# Antibody substitutions against a Moraxella DUF2147 protein

The target is a DUF2147 domain-containing protein from Moraxella.

Target sequence: MLKKVIAFLGCAWMLGASANARASETLVGTWQCTGHYAMIGTSSTFEVVDFITYELDGDYVSISRLRWQDLDVPSFVYLVKLQGKWQMSKDLLTQRHHFDELQVWGLNYLTDSPLNEAQLETLKDSIRRAFGISEQFPRVVVWQTADQFIINLHESENQYFKQNPPINQKVGDVICERLHHFESHNNS

Starting antibody Fv, numbered sequentially along each chain: VH: EVKLVESGGGLVQPGGSLRLSCATSGFNFDNYDMAWVRQPPGKALEWLAFISIAALGGTTDYSASVKGRFTISRDNSQSILYLQMNTLRAEDSATYYCARVHVFYLPMDYWGQGTLVTVSA VL: QVLMTQTPLSLPVSLGDQASISCRSSQSLFIPLVQNDLEWYLQKPGQSPKLLIYKASIRESGVPDRFSGSGSGTDFTLKISRVEAEDLGVYYCFQSSFKPFTFGGGTKLEIK

This is the structural model for those sequences.
């Protein structure tokens, strides 16, 4: 048993590293994804830091920090929890979100005026629309290493945005780094 | 070219029912939210009802003045928006417009020419 | 429900004048990330409304640059730098920050 496993790993190395692309193709694990965005028509920008866990059973959970950073609007931090299902086909990532479980919190480091209930519902609706529309399209996963990938838009989503211009645009790449020491089941 | 054409307006007695249709062409109907707005003669515009795309759950919302009496619906295979109006009242007399709604920031960017509904005894 | 109040109700002008129309909401329309969901529509005589401005300040495609929108929170303004004959009609503000969505009462731009 143990000799058979050792021999298999040794043969994989001797037959060439290119034959073992499975490590660069697995999303299972916990990732930190960082993206930067500019609002169209204003000077406002925001950063999204997203902590995503992709489970082997096809579940995902995401906790995002959204931070405003500009000259004209006070700094705000929003936390967004979203979860649902994921699957991978070749390099195409598809996600389906469970919006009935969407949670949003406002963290304001510069004021103590939180959003009221009506404002929060409008913000949640805006998030549901952005992710609900985007879930119609796969994302293209571009592996840099086994522990780093970039998320690109699929061409079908680019065509959609020609007809339905978004209110913000990505600045640079969305880069995802693997977090190695996370054990989510120990936190329950 | 984007076109929206309302039909189904006319004379109706109080307590009656009427179904308005909005035939659309020149755009992918499935990618747009849709709304109904009315205007009584010589008065301001009044937002009535909204329906989202299937990707957003096809959810609906109504003004308080029509909730429970009016039903918005859509047929994506035919690219037609509907407004079922029940228990009509004299104050429902107006020109009724359908409008195309942008899914990201919700402006009504194209409007039909309207259909007149008159509710009188 | 959010009350939208437009002033003035009627705005008589001469062609070439600058015009300014005010819209006030009963509560702030600004929500960080979402911003201000406030729109301006023009209804010319005998026509359906047309979108001019969305997100308080962004002109719709094909709208002349003599139209400008400004404001945030509760106070919003539509300005026309040089009124032309085709600008005459009724201007409506509209909020879509809070359900149910609501129009202002309208401002009629007309010749003196």
């Amino acid at each position: 048993m143990l000799k058979k496993v050792i021999a298999f790993l040794g043969c994989a190395w001797m037959l060439g590293a290119s034959a073992n692309a499975r490590a660069s193709e697995t999303l299972v694990g916990t990732w930190q994804c960082t993206g930067h965005y500019a609002m169209i028509g204003t000077s406002s920008t925001f950063e999204v830091v997203d902590f995503i866990t992709y489970e082997l059973d096809g579940d995902y959970v995401s906790i995002s920090r959204l931070r405003w950073q500009d000259l004209d609007v006070p700094s705000f931090v929003y936390l967004v929890k979203l979860q649902g299902k994921w699957q991978m086909s070749k390099d195409l990532l598809t996600q389906r979100h469970h919006f009935d479980e969407l949670q949003v919190w406002g963290l304001n480091y510069l004021t103590d005026s939180p959003l009221n209930e009506a404002q929060l519902e409008t913000l949640k609706d805006s998030i549901r629309r952005a992710f609900g529309i985007s879930e119609q399209f796969p994302r293209v996963v571009v592996w840099q290493t086994a522990d780093q990938f970039i998320i690109n838009l699929h061409e079908s989503e680019n065509q959609y945005f020609k007809q339905n211009p978004p209110i913000n645009q990505k600045v640079g790449d969305v880069i995802c780094e693997r977090l190695h020491h996370f054990e989510s089941h120990n936190n329950s | 070219e984007v076109k929206l054409v309302e039909s189904g307006g006319g004379l109706v007695q109080p307590g009656g029912s009427l179904r308005l249709s909005c035939a659309t062409s020149g755009f992918n109907f499935d990618n747009y939210d849709m709304a109904w707005v009315r205007q009584p003669p010589g008065k301001a515009l009044e937002w009535l009802a909204f329906i989202s795309i299937a990707a957003l759950g096809g959810t609906t919302d109504y003004s308080a003045s029509v909730k429970g009496r009016f039903t918005i619906s859509r047929d994506n295979s035919q690219s037609i928006l509907y407004l079922q109006m029940n228990t009509l009242r004299a104050e429902d007399s107006a020109t009724y417009y359908c409008a195309r709604v942008h899914v990201f920031y919700l402006p009504m960017d194209y409007w039909g020419q309207g259909t007149l509904v008159t509710v009188s005894a | 429900q959010v009350l939208m109040t437009q002033t003035p109700l009627s705005l008589p002008v001469s062609l070439g004048d600058q015009a300014s129309i005010s819209c006030r909401s009963s509560q702030s329309l600004f929500i960080p990330l979402v911003q201000n969901d406030l729109e301006w529509y023009l209804q010319k005589p005998g026509q359906s409304p047309k979108l001019l401005i969305y997100k308080a300040s962004i002109r719709e495609s094909g709208v002349p640059d003599r139209f400008s929108g400004s404001g945030s929170g509760t106070d919003f303004t539509l300005k026309i730098s040089r009124v032309e004959a085709e600008d005459l009609g009724v201007y409506y503000c509209f909020q879509s920050s809070f359900k149910p969505f609501t129009f202002g009462g309208g401002t009629k731009l007309e010749i003196k």

All structures and outcomes here come from computation, not measurement.

## Trial 1

The heavy chain took Y to G at position 32, A to L at 55 and V to I at 103, and the light chain took F to H at 98. The old residues had touched target Q163 and N164, Q136, R129 and I133, and A118 and Q119, respectively.

The variant was predicted to bind far worse than the start. It could not be placed reliably, so the cause is uncertain, although glycine cannot make the tyrosine's side-chain hydrogen bonds.

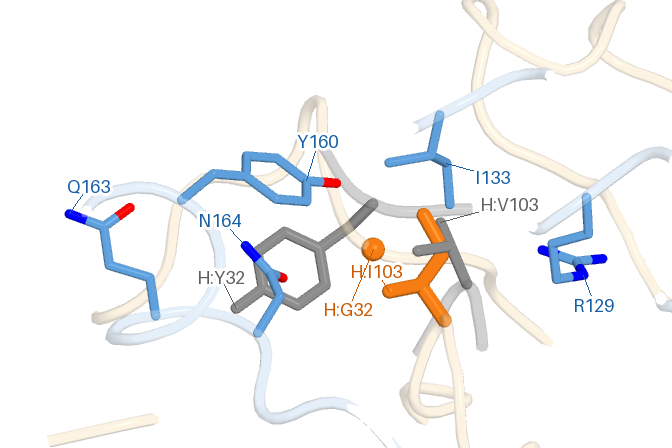
Heavy V to I at 103 and Y to G at 32 near target R129, I133 and N164, with old side chains gray, new ones orange and target residues blue. Only one of the repeated predictions is pictured each time, with dashes for its possible hydrogen bonds; the description keeps to bonds found in a majority of the models.

## Trial 2

Heavy L to I at position 106 came with light I to L at 58 and S to T at 97. Heavy L106 had rested against target R129, light I58 had grazed target I40, and light S97 had a backbone hydrogen bond to target T122.

The modelled interaction got stronger, making this the running best. Heavy I106 and light T97 kept their predecessors' contacts, while light L58 settled against target G41. That fit may have helped, though light L33 lost target W68 and no substitution was tested alone.

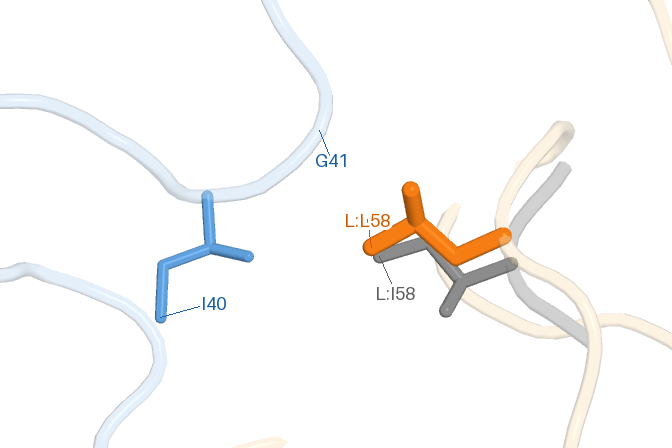
Light I to L at 58 beside target I40 and G41.

## Trial 3

The substitutions were heavy A to H at position 55 and Y to M at 105, with light Q to I at 35 and L to S at 58. In order, the old residues had met target Q136, P166 and I167, M39 and S44, and G41.

This design underperformed the running best in silico. Heavy H55 hydrogen-bonded to target G132 and E135, and light I35 reached target W68. However, light S58 had no lasting contact, heavy M105 lacked the tyrosine's bond to target P166, and heavy N31 and L56 lost target Y160 and I133. The losses apparently outweighed the gains.

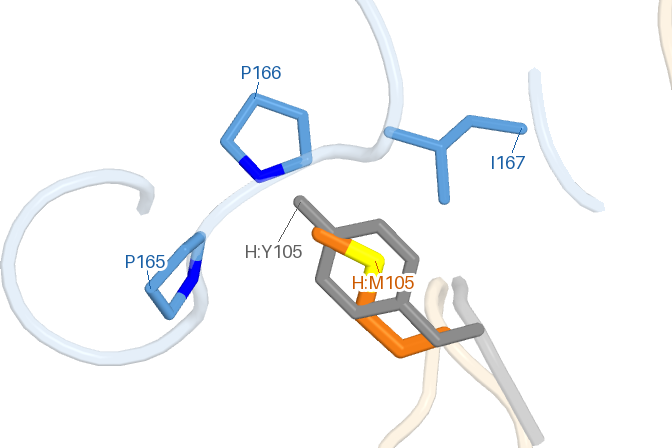
Heavy Y to M at 105 beside target P166 and I167.

## Trial 4

Light Q to I at position 35 returned, alongside heavy Y to F at 32, A to V at 55 and Y to D at 105. Light Q35 had hydrogen-bonded to target S44, heavy Y32 to target Q163 and N164, and heavy Y105 to target P166. Heavy A55 had touched target Q136.

The combination was predicted to bind better, and all four substitutions were carried forward. Those hydrogen bonds disappeared, but heavy F32, V55 and D105 stayed against target N164, Q136 and I167. Light I35 met target M39 and W68, light L33 regained W68, and light L58 reached I167. More nonpolar packing by the light chain plausibly paid for the lost bonds.

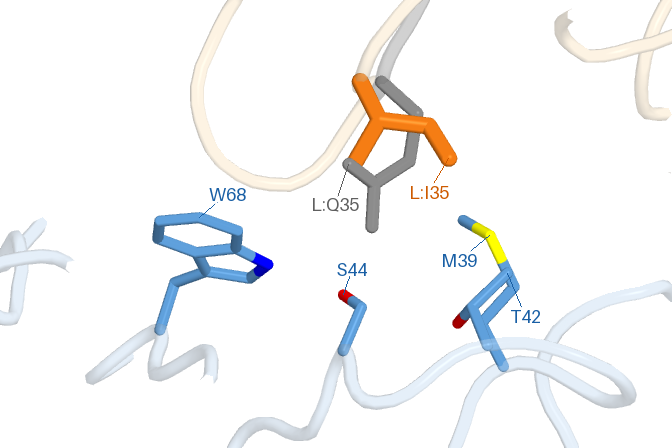
Light Q to I at 35 among target M39, S44 and W68.

## Trial 5

Heavy D to E at position 33 and F to T at 104 joined light F to I at 30 and P to I at 32. Heavy D33 had formed a salt bridge with target R129, and heavy F104 had lain among target I133, Y160, F161, N164 and P166. Both light residues had touched target W68, with the proline also meeting F76 and Y78.

The modelled interaction became much weaker, and no trustworthy arrangement emerged. Removing three rings from largely hydrophobic surfaces is a plausible cause, as is a disturbed salt bridge.

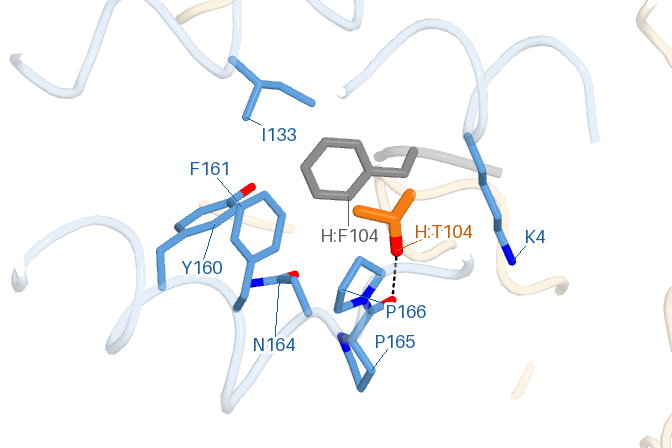
Heavy F to T at 104 near target I133, Y160, F161 and P166.

## Trial 6

This variant combined heavy V to A at position 55 and I to L at 106 with light I to V at 31 and L to F at 33. The heavy residues had touched target Q136 and R129. Light I31 had met target Q119 and T122, and light L33 had sat among target F46, W68, Y78 and L123.

Predicted binding was about unchanged, so the running best stood. Light F33 additionally reached target L66 and R67, and light V31 reached L123. Meanwhile light P32 lost its hydrogen bond to target Y78 and light V34 lost L123. The pocket seems to accept a larger hydrophobe, with offsetting adjustments nearby.

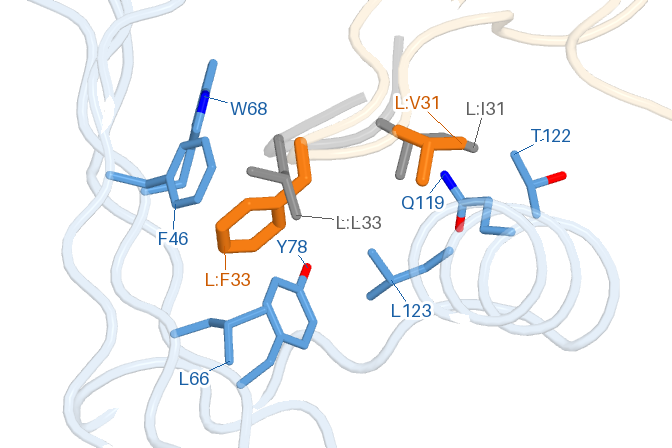
Light L to F at 33 and I to V at 31 near target F46, W68, Y78 and L123.

## Trial 7

Heavy V to Y at position 103 and F to I at 104 were paired with light P to F at 32 and I to H at 35. Both heavy residues had touched target I133, and both light residues target W68.

The set was expected to hurt binding badly. Without a dependable model of the complex, the reason is open, but both hydrophobic contact regions had been reshaped at once.

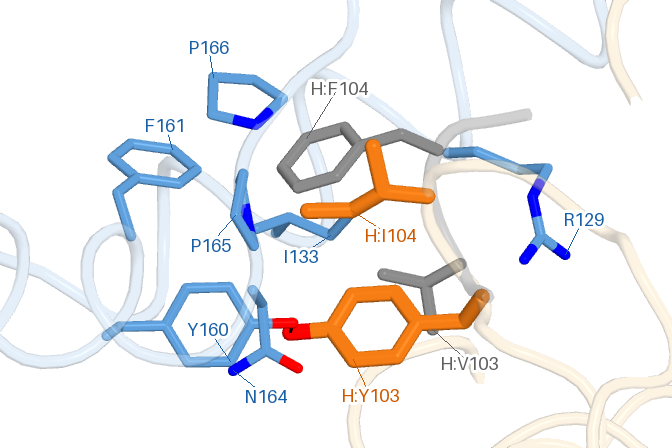
Heavy F to I at 104 and V to Y at 103 near target R129, I133 and Y160.

## Trial 8

The substitutions were heavy L to I at position 56 and D to H at 105, plus light L to R at 33. Heavy L56 had leaned on target R129 and G132, heavy D105 on target I167, and light L33 on the hydrophobic pocket around target W68.

In silico, the variant underperformed by a wide margin, and its placement was uncertain. Arginine is the natural suspect, since burying a charge among nonpolar side chains is costly.

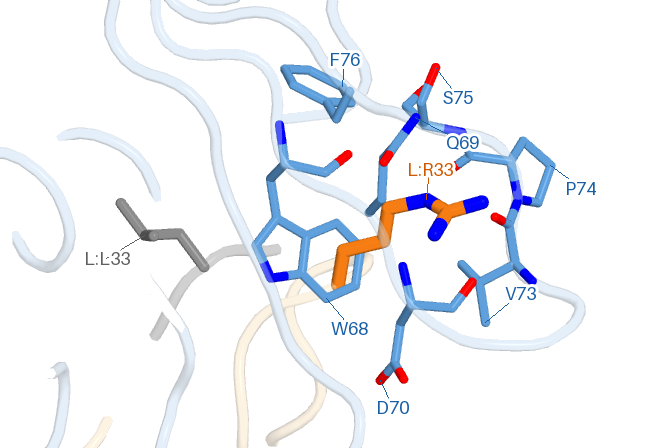
Light L to R at 33, overlaid on the earlier design's pose near target W68, D70 and F76.

## Trial 9

All four substitutions were in the heavy chain: D to N at position 30, F to I at 50, F to Y at 104 and I to L at 106. Heavy D30 had no regular partner, F50 had brushed target R129, and I106 had rested on it. Heavy F104 had filled the patch around target I133 and Y160.

This variant outperformed the running best in silico and replaced it. Heavy Y104 kept that patch except for target F161, heavy L106 stayed on R129, and heavy L56 regained target I133. Neither heavy N30 nor I50 held a contact. These small shifts do not clearly explain the gain.

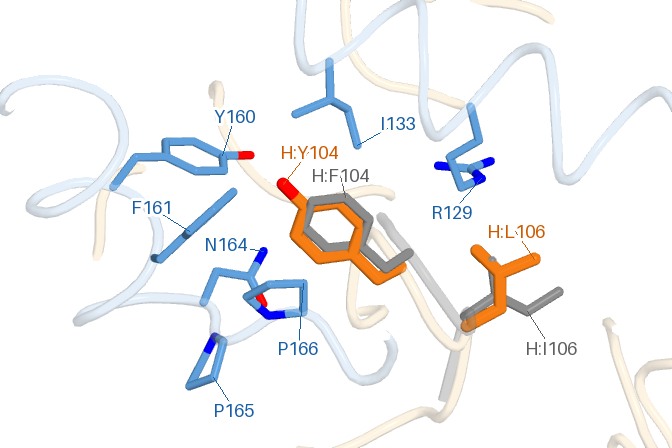
Heavy F to Y at 104 and I to L at 106 near target R129, I133 and Y160.

## Trial 10

Heavy Y to W at position 104 and D to K at 105 accompanied light F to Y at 30. The old residues had touched the target's I133 patch, I167 and W68, respectively.

The prediction was for worse binding. Heavy W104 hydrogen-bonded to the backbone of target N164, and light Y30 bonded to target W68. But heavy K105 had no stable partner, and heavy F32 and L56 lost target N164 and I133. The bulkier ring may have displaced its neighbours.

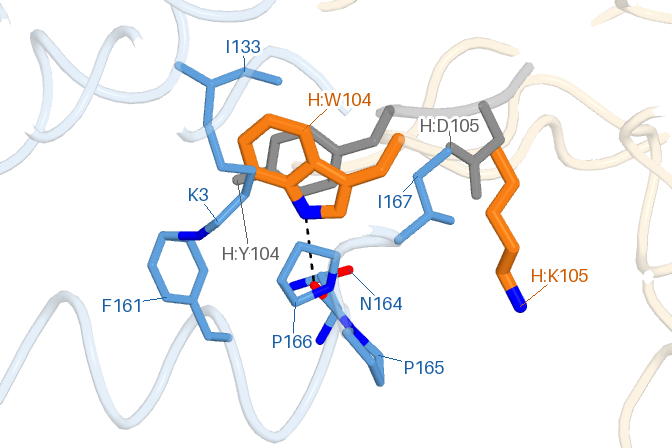
Heavy Y to W at 104 and D to K at 105 near target I133, N164 and I167.

## Trial 11

The heavy chain received H to M at position 102 and Y to R at 104, and the light chain F to M at 30 and I to L at 35. Heavy H102 had hydrogen-bonded to target N164, which heavy Y104 also touched along with I133, Y160 and P166. Both light residues had met target W68.

The modelled interaction weakened. The light replacements kept their contacts, but heavy M102 lacked the hydrogen bond and heavy R104 touched only target A130 and I133. A flexible, charged side chain probably covers this patch less well than a ring.

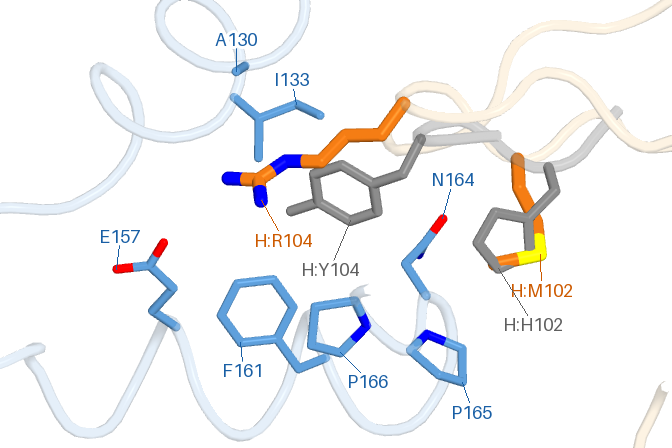
Heavy Y to R at 104 and H to M at 102 near target A130, I133 and N164.

## Trial 12

Heavy D to Q at position 33 and L to G at 56 came with light P to R at 32 and F to V at 98. Both heavy residues had engaged target R129. Light P32 had nestled against target W68, F76 and Y78, and light F98 against target A118 and Q119.

These substitutions were expected to hurt severely, and the complex could not be modelled with confidence. Glutamine cannot form the salt bridge and glycine has no side chain to pack, but the blame cannot be apportioned.

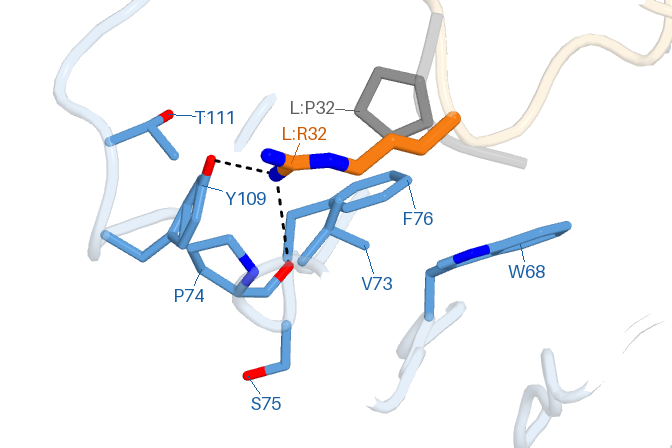
Light P to R at 32 near target W68, V73 and F76.

## Trial 13

Heavy V to A at position 55 and Y to F at 104 were combined with light I to L at 35. The old residues had met target Q136, the I133 patch, and M39 and W68, respectively.

The variant roughly matched the running best in silico and was not kept. Heavy A55 and light L35 preserved those contacts, while heavy F104 traded target N164 for F161. Either ring appears to suit the patch, so the tyrosine alone is unlikely to explain trial 9.

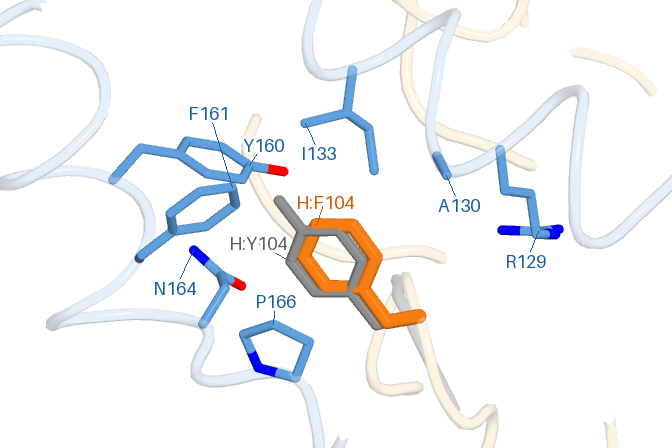
Heavy Y to F at 104 among target I133, Y160, F161 and P166.

## Trial 14

Heavy Y to F at position 104 recurred, with heavy F to Y at 32 and I to F at 50, and light I to G at 35. Heavy Y104 and F32 had both touched target N164, heavy I50 had no regular partner, and light I35 had met target M39 and W68.

This design was predicted to bind worse. Heavy F104 sat as in trial 13, heavy Y32 hydrogen-bonded to N164, and heavy F50 skimmed target R129. Light G35 lost W68 and only grazed M39, a likely cost, although the heavy reversions may have contributed.

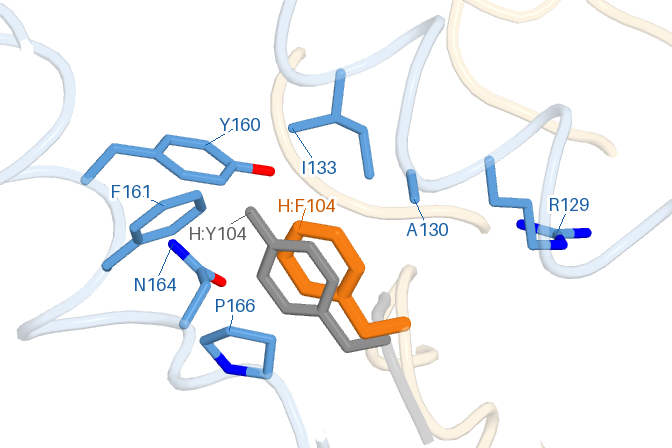
Heavy Y to F at 104 near target R129, I133, Y160 and F161.

## Trial 15

The substitutions were heavy F to L at position 32 and Y to R at 104, with light P to F at 32 and Y to R at 54. Both heavy residues had touched target N164. Light P32 had a backbone hydrogen bond to target Y78, and framework residue light Y54 had brushed target I167.

The modelled interaction got far weaker. Heavy L32 scarcely reached N164, and heavy R104 lay against target R129, away from Y160 and P166. Light F32 lost the hydrogen bond and target F76, light R54 found no partner, and light K99 came close to R129. Charge repulsion probably compounded the poorer packing.

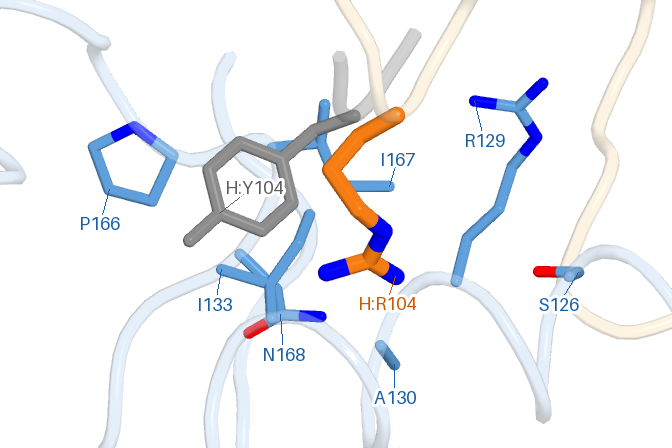
Heavy Y to R at 104 near target R129, I133 and I167.

## Trial 16

Heavy Y to G at position 104 was tried with light F to I at 30 and I to L at 35. The tyrosine had covered target I133, Y160, N164 and P166, and both light residues had touched target W68.

Predicted binding was much worse. Heavy G104 kept just a faint contact with I133, light I30 moved to target V73, and light P32 lost its bond to target Y78. Light L35 had been tolerated in trial 13, so the vacated patch is the likeliest cause, perhaps together with the change at light 30.

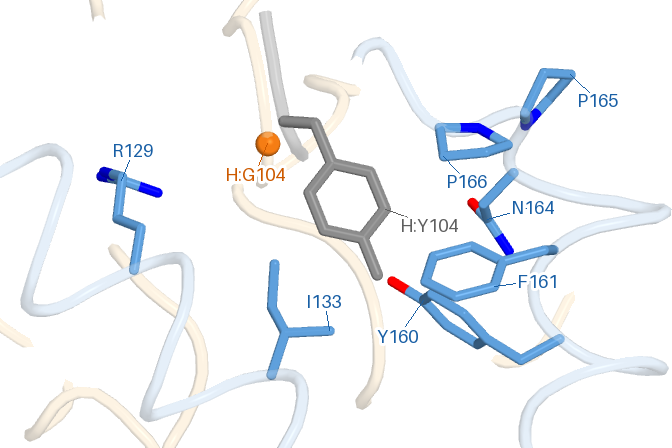
Heavy Y to G at 104 near target I133, Y160 and P166.

## What the predictions favor

The best design came from trial 9 and was predicted to bind far better than the start. It carried heavy N30, F32, I50, V55, Y104 and D105, and light I35, L58 and T97.

Final sequence: VH: EVKLVESGGGLVQPGGSLRLSCATSGFNFNNFDMAWVRQPPGKALEWLAIISIAVLGGTTDYSASVKGRFTISRDNSQSILYLQMNTLRAEDSATYYCARVHVYDLPMDYWGQGTLVTVSA VL: QVLMTQTPLSLPVSLGDQASISCRSSQSLFIPLVINDLEWYLQKPGQSPKLLIYKASLRESGVPDRFSGSGSGTDFTLKISRVEAEDLGVYYCFQSTFKPFTFGGGTKLEIK

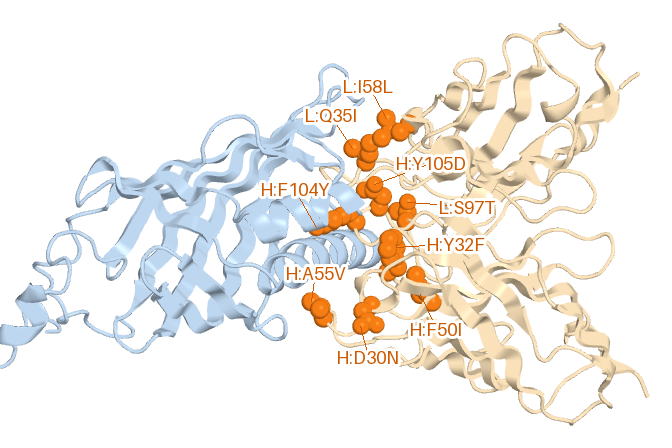
The final complex, with the target pale blue, the binder pale orange and side chains that differ from the start as orange spheres.

The predictions favored covering two hydrophobic regions. Around target I133, Y160 and P166, they preferred tyrosine or phenylalanine at heavy 104, flanked by heavy V103 and L56. Around target W68 and Y78, they preferred proline at light 32, phenylalanine at light 30, leucine or phenylalanine at light 33, and isoleucine or leucine at light 35.

The favored designs also kept heavy D33 paired with target R129, heavy H102 beside target N164, and light F98 against target A118 and Q119. Heavy 55 accepted alanine or valine, and heavy 106 leucine or isoleucine.

Because substitutions always came in groups, these preferences are inferences. The predictions argue against putting arginine or glycine into either hydrophobic region, bringing positive charge near target R129, and gaining hydrogen bonds at the expense of existing packing.